# Interface substitutions in a minibinder against a DUF2969 protein

The target was a DUF2969 domain-containing protein from Lactobacillaceae.

Target sequence: MSKKDKSISVTLNETKVNDQTVTEVLIGKQIIGQVIQNGDRYEAEMMSDNQPFAHSKSFDESLQEVLSAYHLHKG

Starting binder sequence: SNYIFIPDPDKSKKFKKLSKETQKVLMEKLTEAVDKAVKKGIGHLITMKADYKGETYTFLALLAIHKGEPRIWASIYDKNKEVIFMAKVKQ

Computed backbone of the complex, before any changes:
């Protein structure tokens, strides 16, 4: 049998909260984490922890931190 | 069908230390994951796993809308789920 590919639904939902841009990362209808823009910096946060766990200079890196963290817990 | 990978230099250091043969094989697999993400369309995270020379690698690819534009992200993880390559991708 070949190695199986997996596909899951991911939606990015951008909002503004108190002049901060927040991008929610959803799998299906569930928010699993978010990327918070603070000026030129970005913070990654998992909804399970509700605390920032990574900081970066780019949205792209912070998004990958959320997806990577999800992949680790999902297995 | 041709993609340009723009690597994050800090998150791609381990990949650059791999042999050129291994780099080529892993990029072929990552390109396959990107192709699947593009064909599947907006909002689908593709995960692929592959074994090569006794090592297991995981490949992630996503096409999603960010700031009104379609964008593609791709990454490779080793058997310990540590990132070895991370890139933005252009079509």
């Amino acid at each position: 049998m070949s190695k199986k590919d997996k596909s899951i639904s991911v939606t990015l939902n951008e909002t503004k909260v108190n002049d901060q841009t927040v991008t929610e990362v959803l799998i299906g209808k569930q928010i699993i984490g978010q990327v918070i823009q603070n000026g030129d910096r970005y913070e990654a946060e998992m909804m399970s922890d509700n605390q920032p766990f990574a900081h970066s200079k780019s949205f792209d890196e912070s998004l990958q931190e959320v997806l990577s963290a999800y992949h680790l817990h999902k297995g | 069908s041709n993609y340009i990978f723009i690597p994050d230099p800090d998150k791609s250091k381990k990949f650059k230390k791999l042999s050129k043969e291994t780099q080529k094989v892993l990029m072929e697999k990552l390109t396959e994951a990107v192709d699947k993400a593009v064909k599947k369309g907006i909002g689908h995270l593709i995960t692929m796993k592959a074994d090569y020379k006794g090592e297991t690698y995981t490949f992630l690819a996503l096409l999603a809308i960010h700031k009104g534009e379609p964008r593609i992200w791709a990454s490779i993880y080793d058997k310990n789920k540590e990132v070895i390559f991370m890139a933005k991708v252009k079509q």

All structures and outcomes were computed rather than measured, with each effect inferred by comparing predicted interfaces.

## The strand pairing and its surroundings

L45Y, in binder strand 2, left predicted affinity about the same as in the starting design. Leucine made a backbone hydrogen bond with target I8 and packed against target I8 and L67. Tyrosine kept these contacts and reached target V10 and H71, so the ring was accommodated without evident benefit.

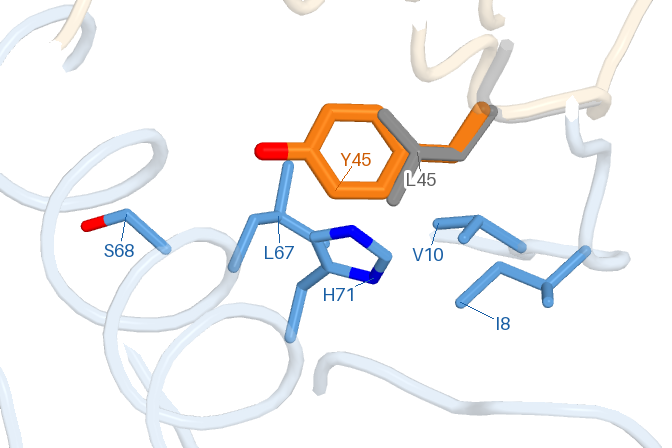
L45Y beside target I8, V10, L67 and H71, with the old side chain gray, the new one orange and target residues blue. These views use one predicted model apiece and draw its polar contacts as dashes; some don't hold up in repeat predictions, and the text doesn't count them.

With G43F+H66F, in binder strands 2 and 3, predicted affinity fell sharply. G43 had formed a backbone hydrogen bond with target V10, and H66 had rested against target F59. The variant could not be placed reliably on the target. A bulky ring replacing glycine may have obstructed the strand pairing, but neither substitution was tested alone.

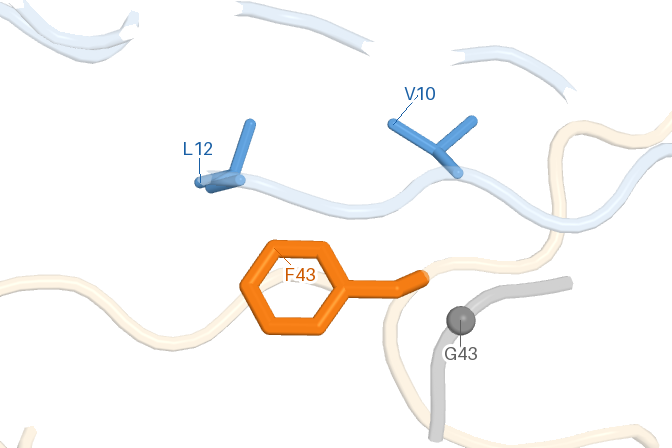
G43F beside target V10 and L12.

T47I+D51T, both in binder strand 2, made little difference to predicted affinity. Isoleucine retained threonine's backbone hydrogen bond to target K6 and its contact with target H71, adding packing against target K6 and I8. Binder position 51 had no consistent partner before or after.

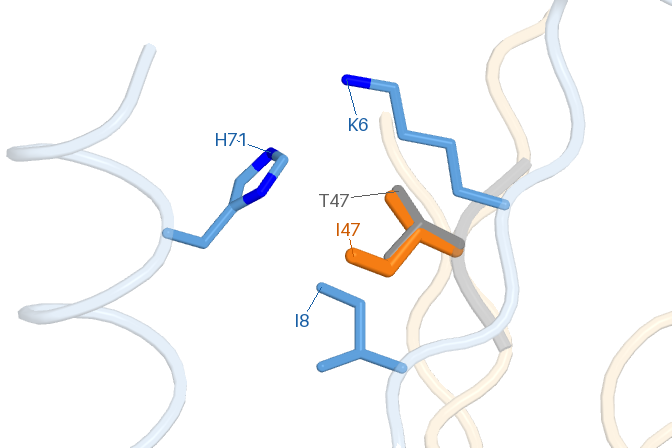
T47I with target K6, I8 and H71.

Predicted affinity fell with L45R. Arginine preserved the contacts with target I8 but replaced packing against target L67 with a hydrogen bond to its backbone, and binder K81 lost its hydrogen bond to target L72. A charged group was probably a poor match for this largely nonpolar patch.

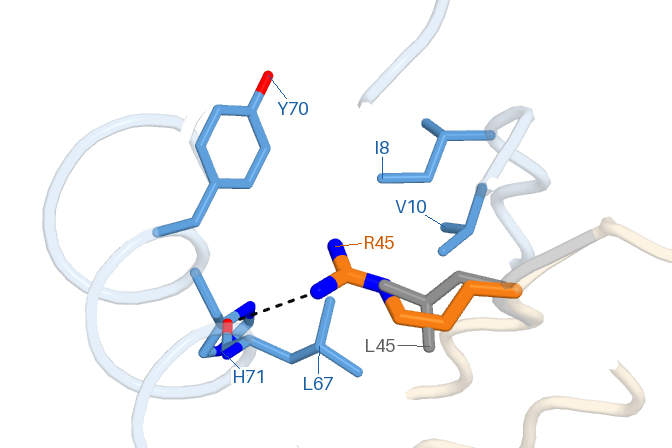
L45R among target I8, V10, L67, Y70 and H71.

I65M, in binder strand 3, left predicted affinity essentially unchanged. Both side chains only grazed target L12, suggesting that the position contributed little to the interface.

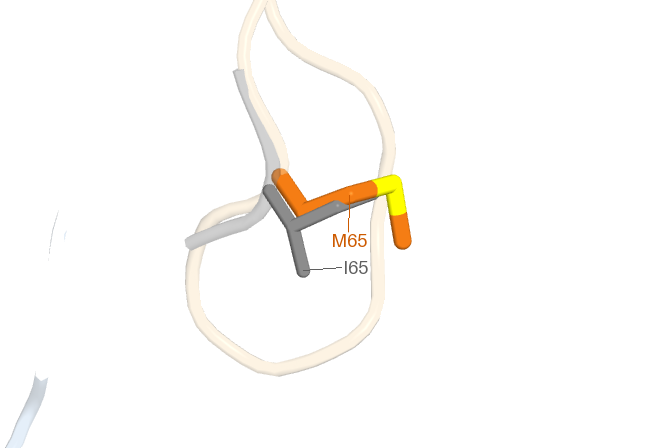
I65M, with no target residue near enough to be drawn.

Predicted affinity held steady with the binder loop substitution K81N. Asparagine still lay against target L72 but lacked lysine's hydrogen bond to that residue's backbone, which therefore appeared dispensable. The starting design remained the running best.

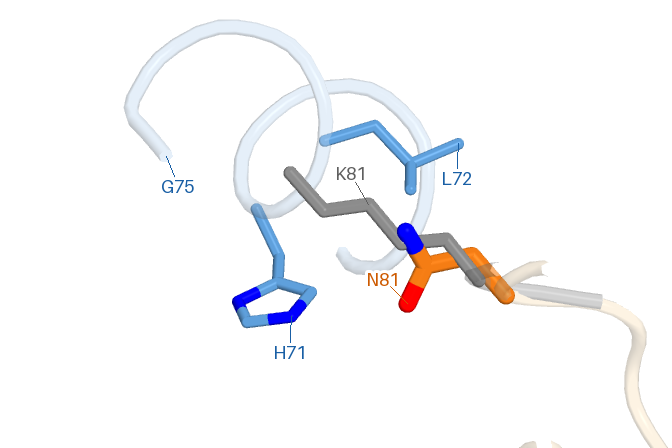
K81N near target H71, L72 and G75.

With T47I+K49E, in binder strand 2, predicted affinity rose, and the variant became the running best. I47 again added packing against target K6 and I8. Whereas K49 had only brushed target K3, E49 packed against it and formed a backbone hydrogen bond, extending the strand pairing. Glutamate plausibly suited this lysine-rich target segment. The neutral result of T47I+D51T pointed toward K49E, although that substitution was never isolated.

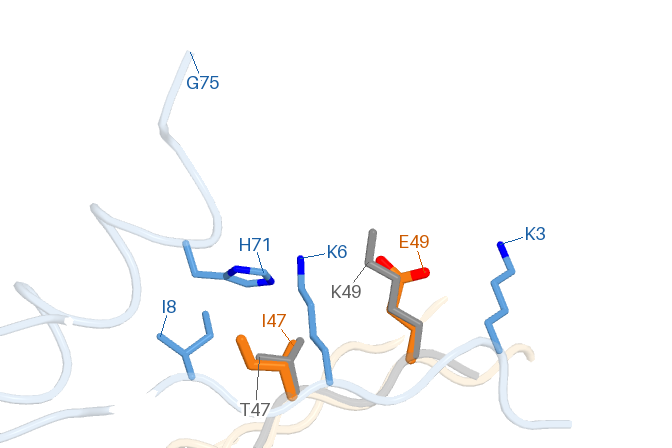
T47I+K49E with target K3, K6, I8 and H71.

## The target helix and N-terminal strand

D8Y, in a binder loop, did not appreciably shift predicted affinity. Aspartate had sat near the like-charged target E61, whereas tyrosine packed against target D60 and E61 and hydrogen-bonded to D60. Losses elsewhere, including a salt bridge from binder D51 to target K3, may have offset these gains.

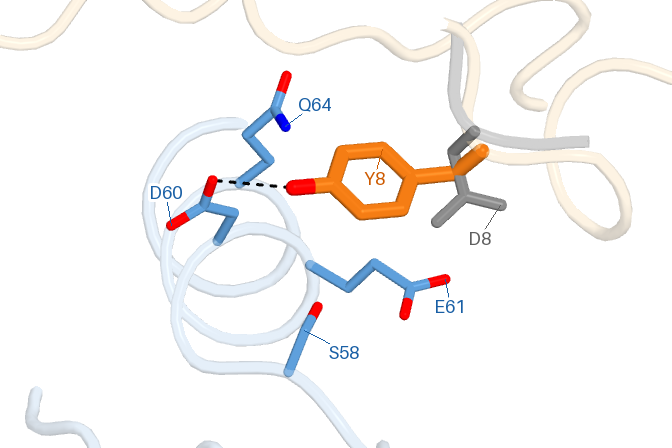
D8Y beside target S58, D60, E61 and Q64.

I65V produced about the same predicted affinity as the running best. Like isoleucine and methionine, valine scarcely reached target L12. A hydrogen bond to target Q64 passed from binder Y77 to binder S75 without apparent consequence.

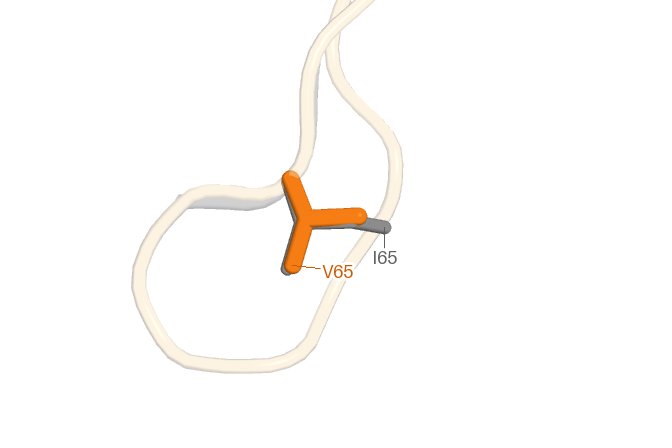
I65V, with no target residue within drawing range.

I47Y+M48F, in binder strand 2, lowered predicted affinity. Tyrosine kept the contacts with target K6 and H71 but lost isoleucine's packing against target I8. M48 had lain against target D5, while phenylalanine found no stable partner. The aromatic rings may have fitted poorly along the paired strands, though their effects could not be separated.

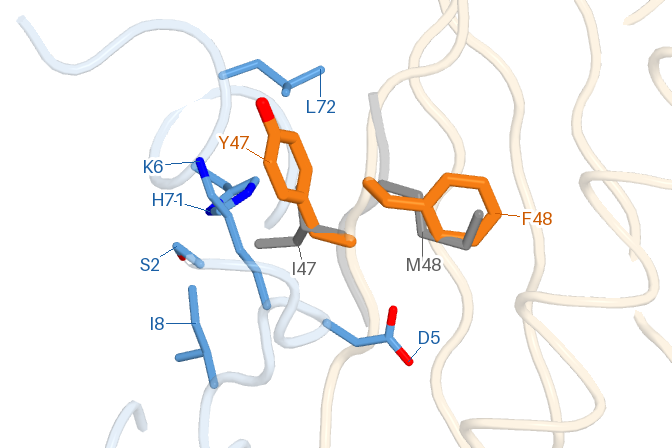
I47Y+M48F with target D5, K6, I8 and H71.

Predicted affinity rose with K29L+K88P, in binder helix 2 and strand 5, and both were carried forward. L29 exchanged lysine's hydrogen bond to target S2 for packing against the nonpolar target M1. P88 stayed against target D60 without lysine's salt bridge, while binder E32 gained a salt bridge to target K3. A better fit at the target's N-terminus was one possible explanation, but neither substitution could be credited individually.

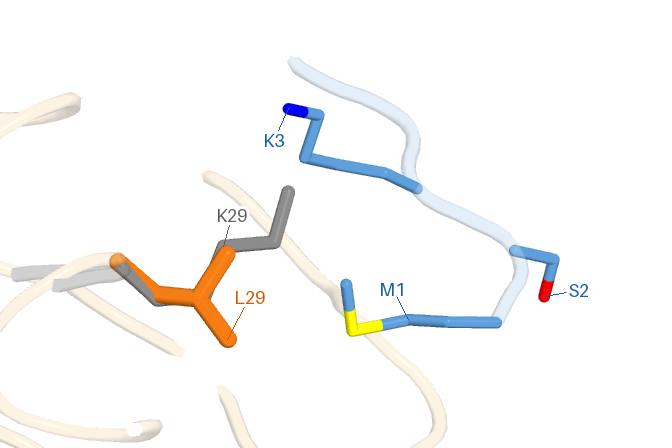
K29L beside target M1, S2 and K3.

L45A raised predicted affinity and joined the running best. Leucine had by this stage been packing against target V10; alanine touched target I8 instead and kept the backbone hydrogen bond to it. These contacts did not clearly explain the gain. Given the neutral tyrosine and unfavorable arginine on an earlier background, the site appeared to tolerate uncharged bulk without needing it.

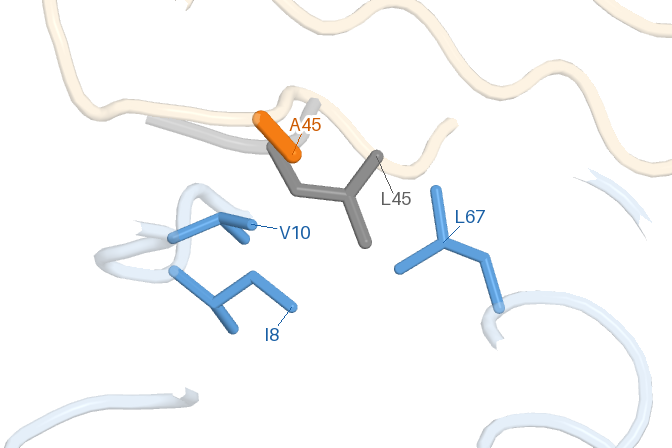
L45A with target I8, V10 and L67.

## The binder sheet and adjoining loops

W73V+K81I, in binder strand 4 and the following loop, caused a large fall in predicted affinity. Tryptophan had packed against target L12, F59, D60 and L63 and hydrogen-bonded to D60, whereas valine reached only target D60 and Q64. I81 stayed against target L72 but lost lysine's hydrogen bond to the backbone of target G75. Lost hydrophobic packing was a likely cause, although this pair did not isolate it.

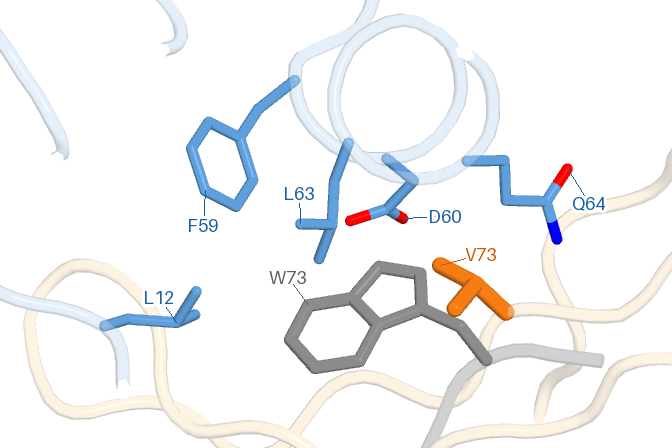
W73V among target L12, F59, D60, L63 and Q64.

Predicted affinity dropped steeply with I47Y+M86K, in binder strands 2 and 5. Y47 gave up target I8 and contacted target H71. K86 kept methionine's contact with target Q64, lost that with E61 and formed a salt bridge with E65, while binder K11 lost its contacts with both glutamates. The new salt bridge thus seemed merely to replace an existing one, and either substitution could have contributed to the fall.

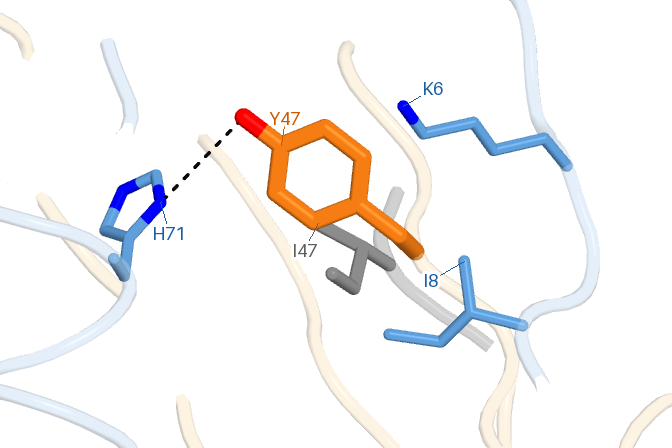
I47Y beside target K6, I8 and H71.

With the loop substitution D8S, predicted affinity rose, giving a new running best. Serine removed the negative charge beside target E61, and both packed against and hydrogen-bonded to that residue. Because tyrosine had also removed the charge without benefit, relief of repulsion was probably not the whole explanation; a small hydrogen-bond donor may have fitted better.

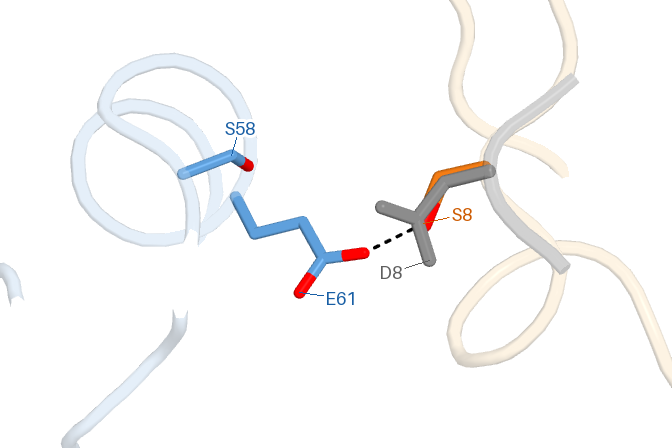
D8S near target S58 and E61.

I46Y+I47N, in binder strand 2, lowered predicted affinity substantially. I46 had packed against target S7, whereas tyrosine contacted and hydrogen-bonded to target D5, against which binder K36 no longer packed. N47 kept the backbone pairing but traded packing against target K6 and I8 for a hydrogen bond to target H71. Together, the new polar contacts apparently failed to compensate for the lost packing.

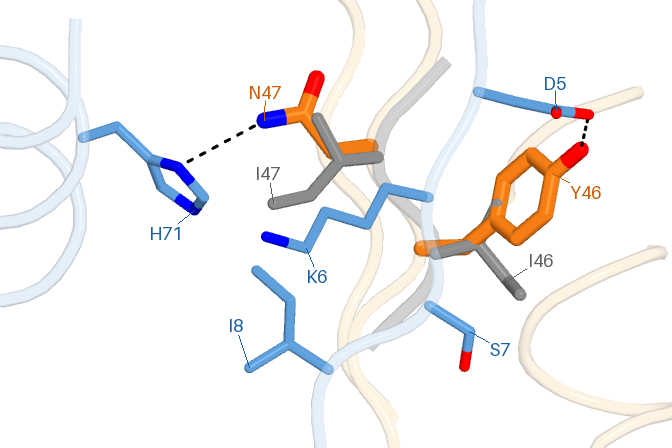
I46Y+I47N with target D5, K6, S7, I8 and H71.

A large fall in predicted affinity followed W73A. Alanine touched target D60 and Q64, with a backbone hydrogen bond to Q64, but lost tryptophan's contacts with target L12, F59 and L63 and its hydrogen bond to D60. This single substitution showed the importance of W73 in the model, probably because its large ring spanned hydrophobic residues from both the target's strand and its helix.

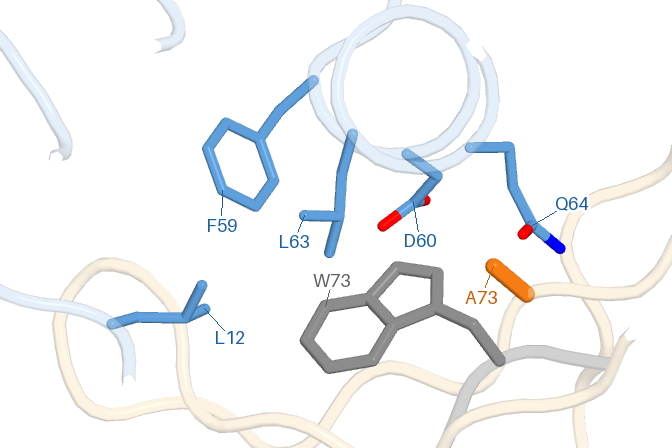
W73A among target L12, F59, D60, L63 and Q64.

With I46Y+Y77N, in binder strands 2 and 4, predicted affinity fell far below that of the running best. Position 46 again switched from target S7 to D5. Y77 had hydrogen-bonded to target S68 and packed against S68 and H71, whereas the shorter asparagine hardly reached S68. Binder S8 also lost its contacts with target E61. I46Y was never tested alone, so its share of the loss remained unresolved.

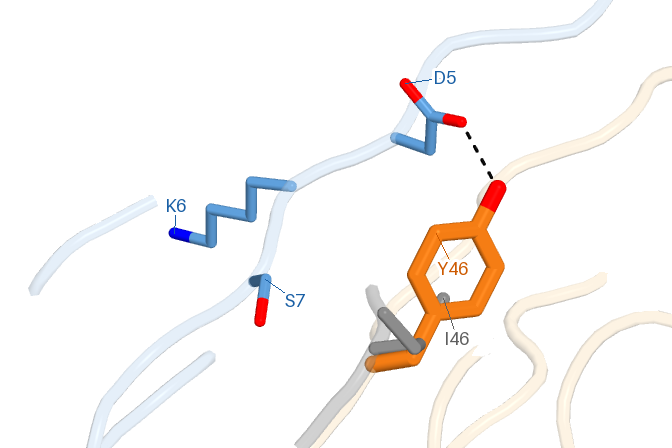
I46Y beside target D5, K6 and S7.

## The whole interface

The best design overall carried D8S+K29L+L45A+T47I+K49E+K88P. Its predicted affinity was far above that of the starting design, and its interface was modelled with confidence.

Final binder sequence: SNYIFIPSPDKSKKFKKLSKETQKVLMELLTEAVDKAVKKGIGHAIIMEADYKGETYTFLALLAIHKGEPRIWASIYDKNKEVIFMAPVKQ

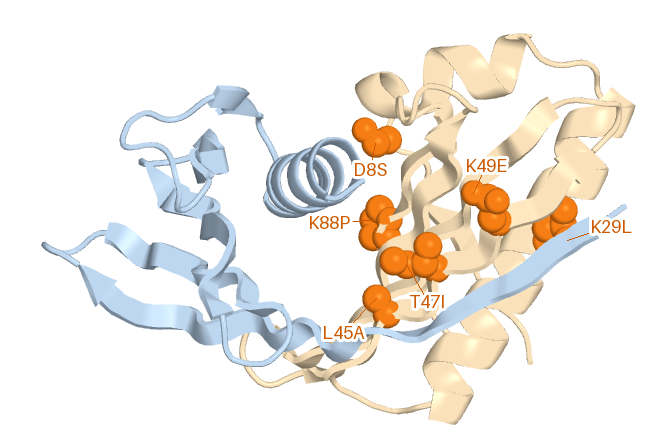
The final complex, with the target pale blue, the binder pale orange and side chains that differ from the start as orange spheres.

The predictions favored a binder whose strand 2 paired with the target's N-terminal strand, through backbone hydrogen bonds from binder positions 43, 45, 47, 49 and 51 to target V10, I8, K6, K4 and S2, respectively. Along this strand, the preferred design had small residues at 43 and 45, aliphatic ones at 46 to 48, and glutamate at 49 beside the target's lysines. Of these, only position 45 was varied on its own.

Against the target helix, the predictions most clearly favored tryptophan at binder position 73, covering target L12, F59 and L63, together with a small, uncharged hydrogen-bond donor at position 8 facing target E61. Binder H66, Y77 and M86 also packed along the helix, but support for them, as for L29 and P88, came only from paired substitutions. Binder position 65 tolerated other nonpolar residues, and position 81 tolerated asparagine.

The predictions argued against shrinking binder W73 or placing arginine at 45. They also disfavored the combinations that put phenylalanine at 43 and 66, aromatic rings at 46 to 48, asparagine at 47 or 77, or lysine at 86. A new hydrogen bond or salt bridge seldom improved predicted affinity when it came at the cost of established packing.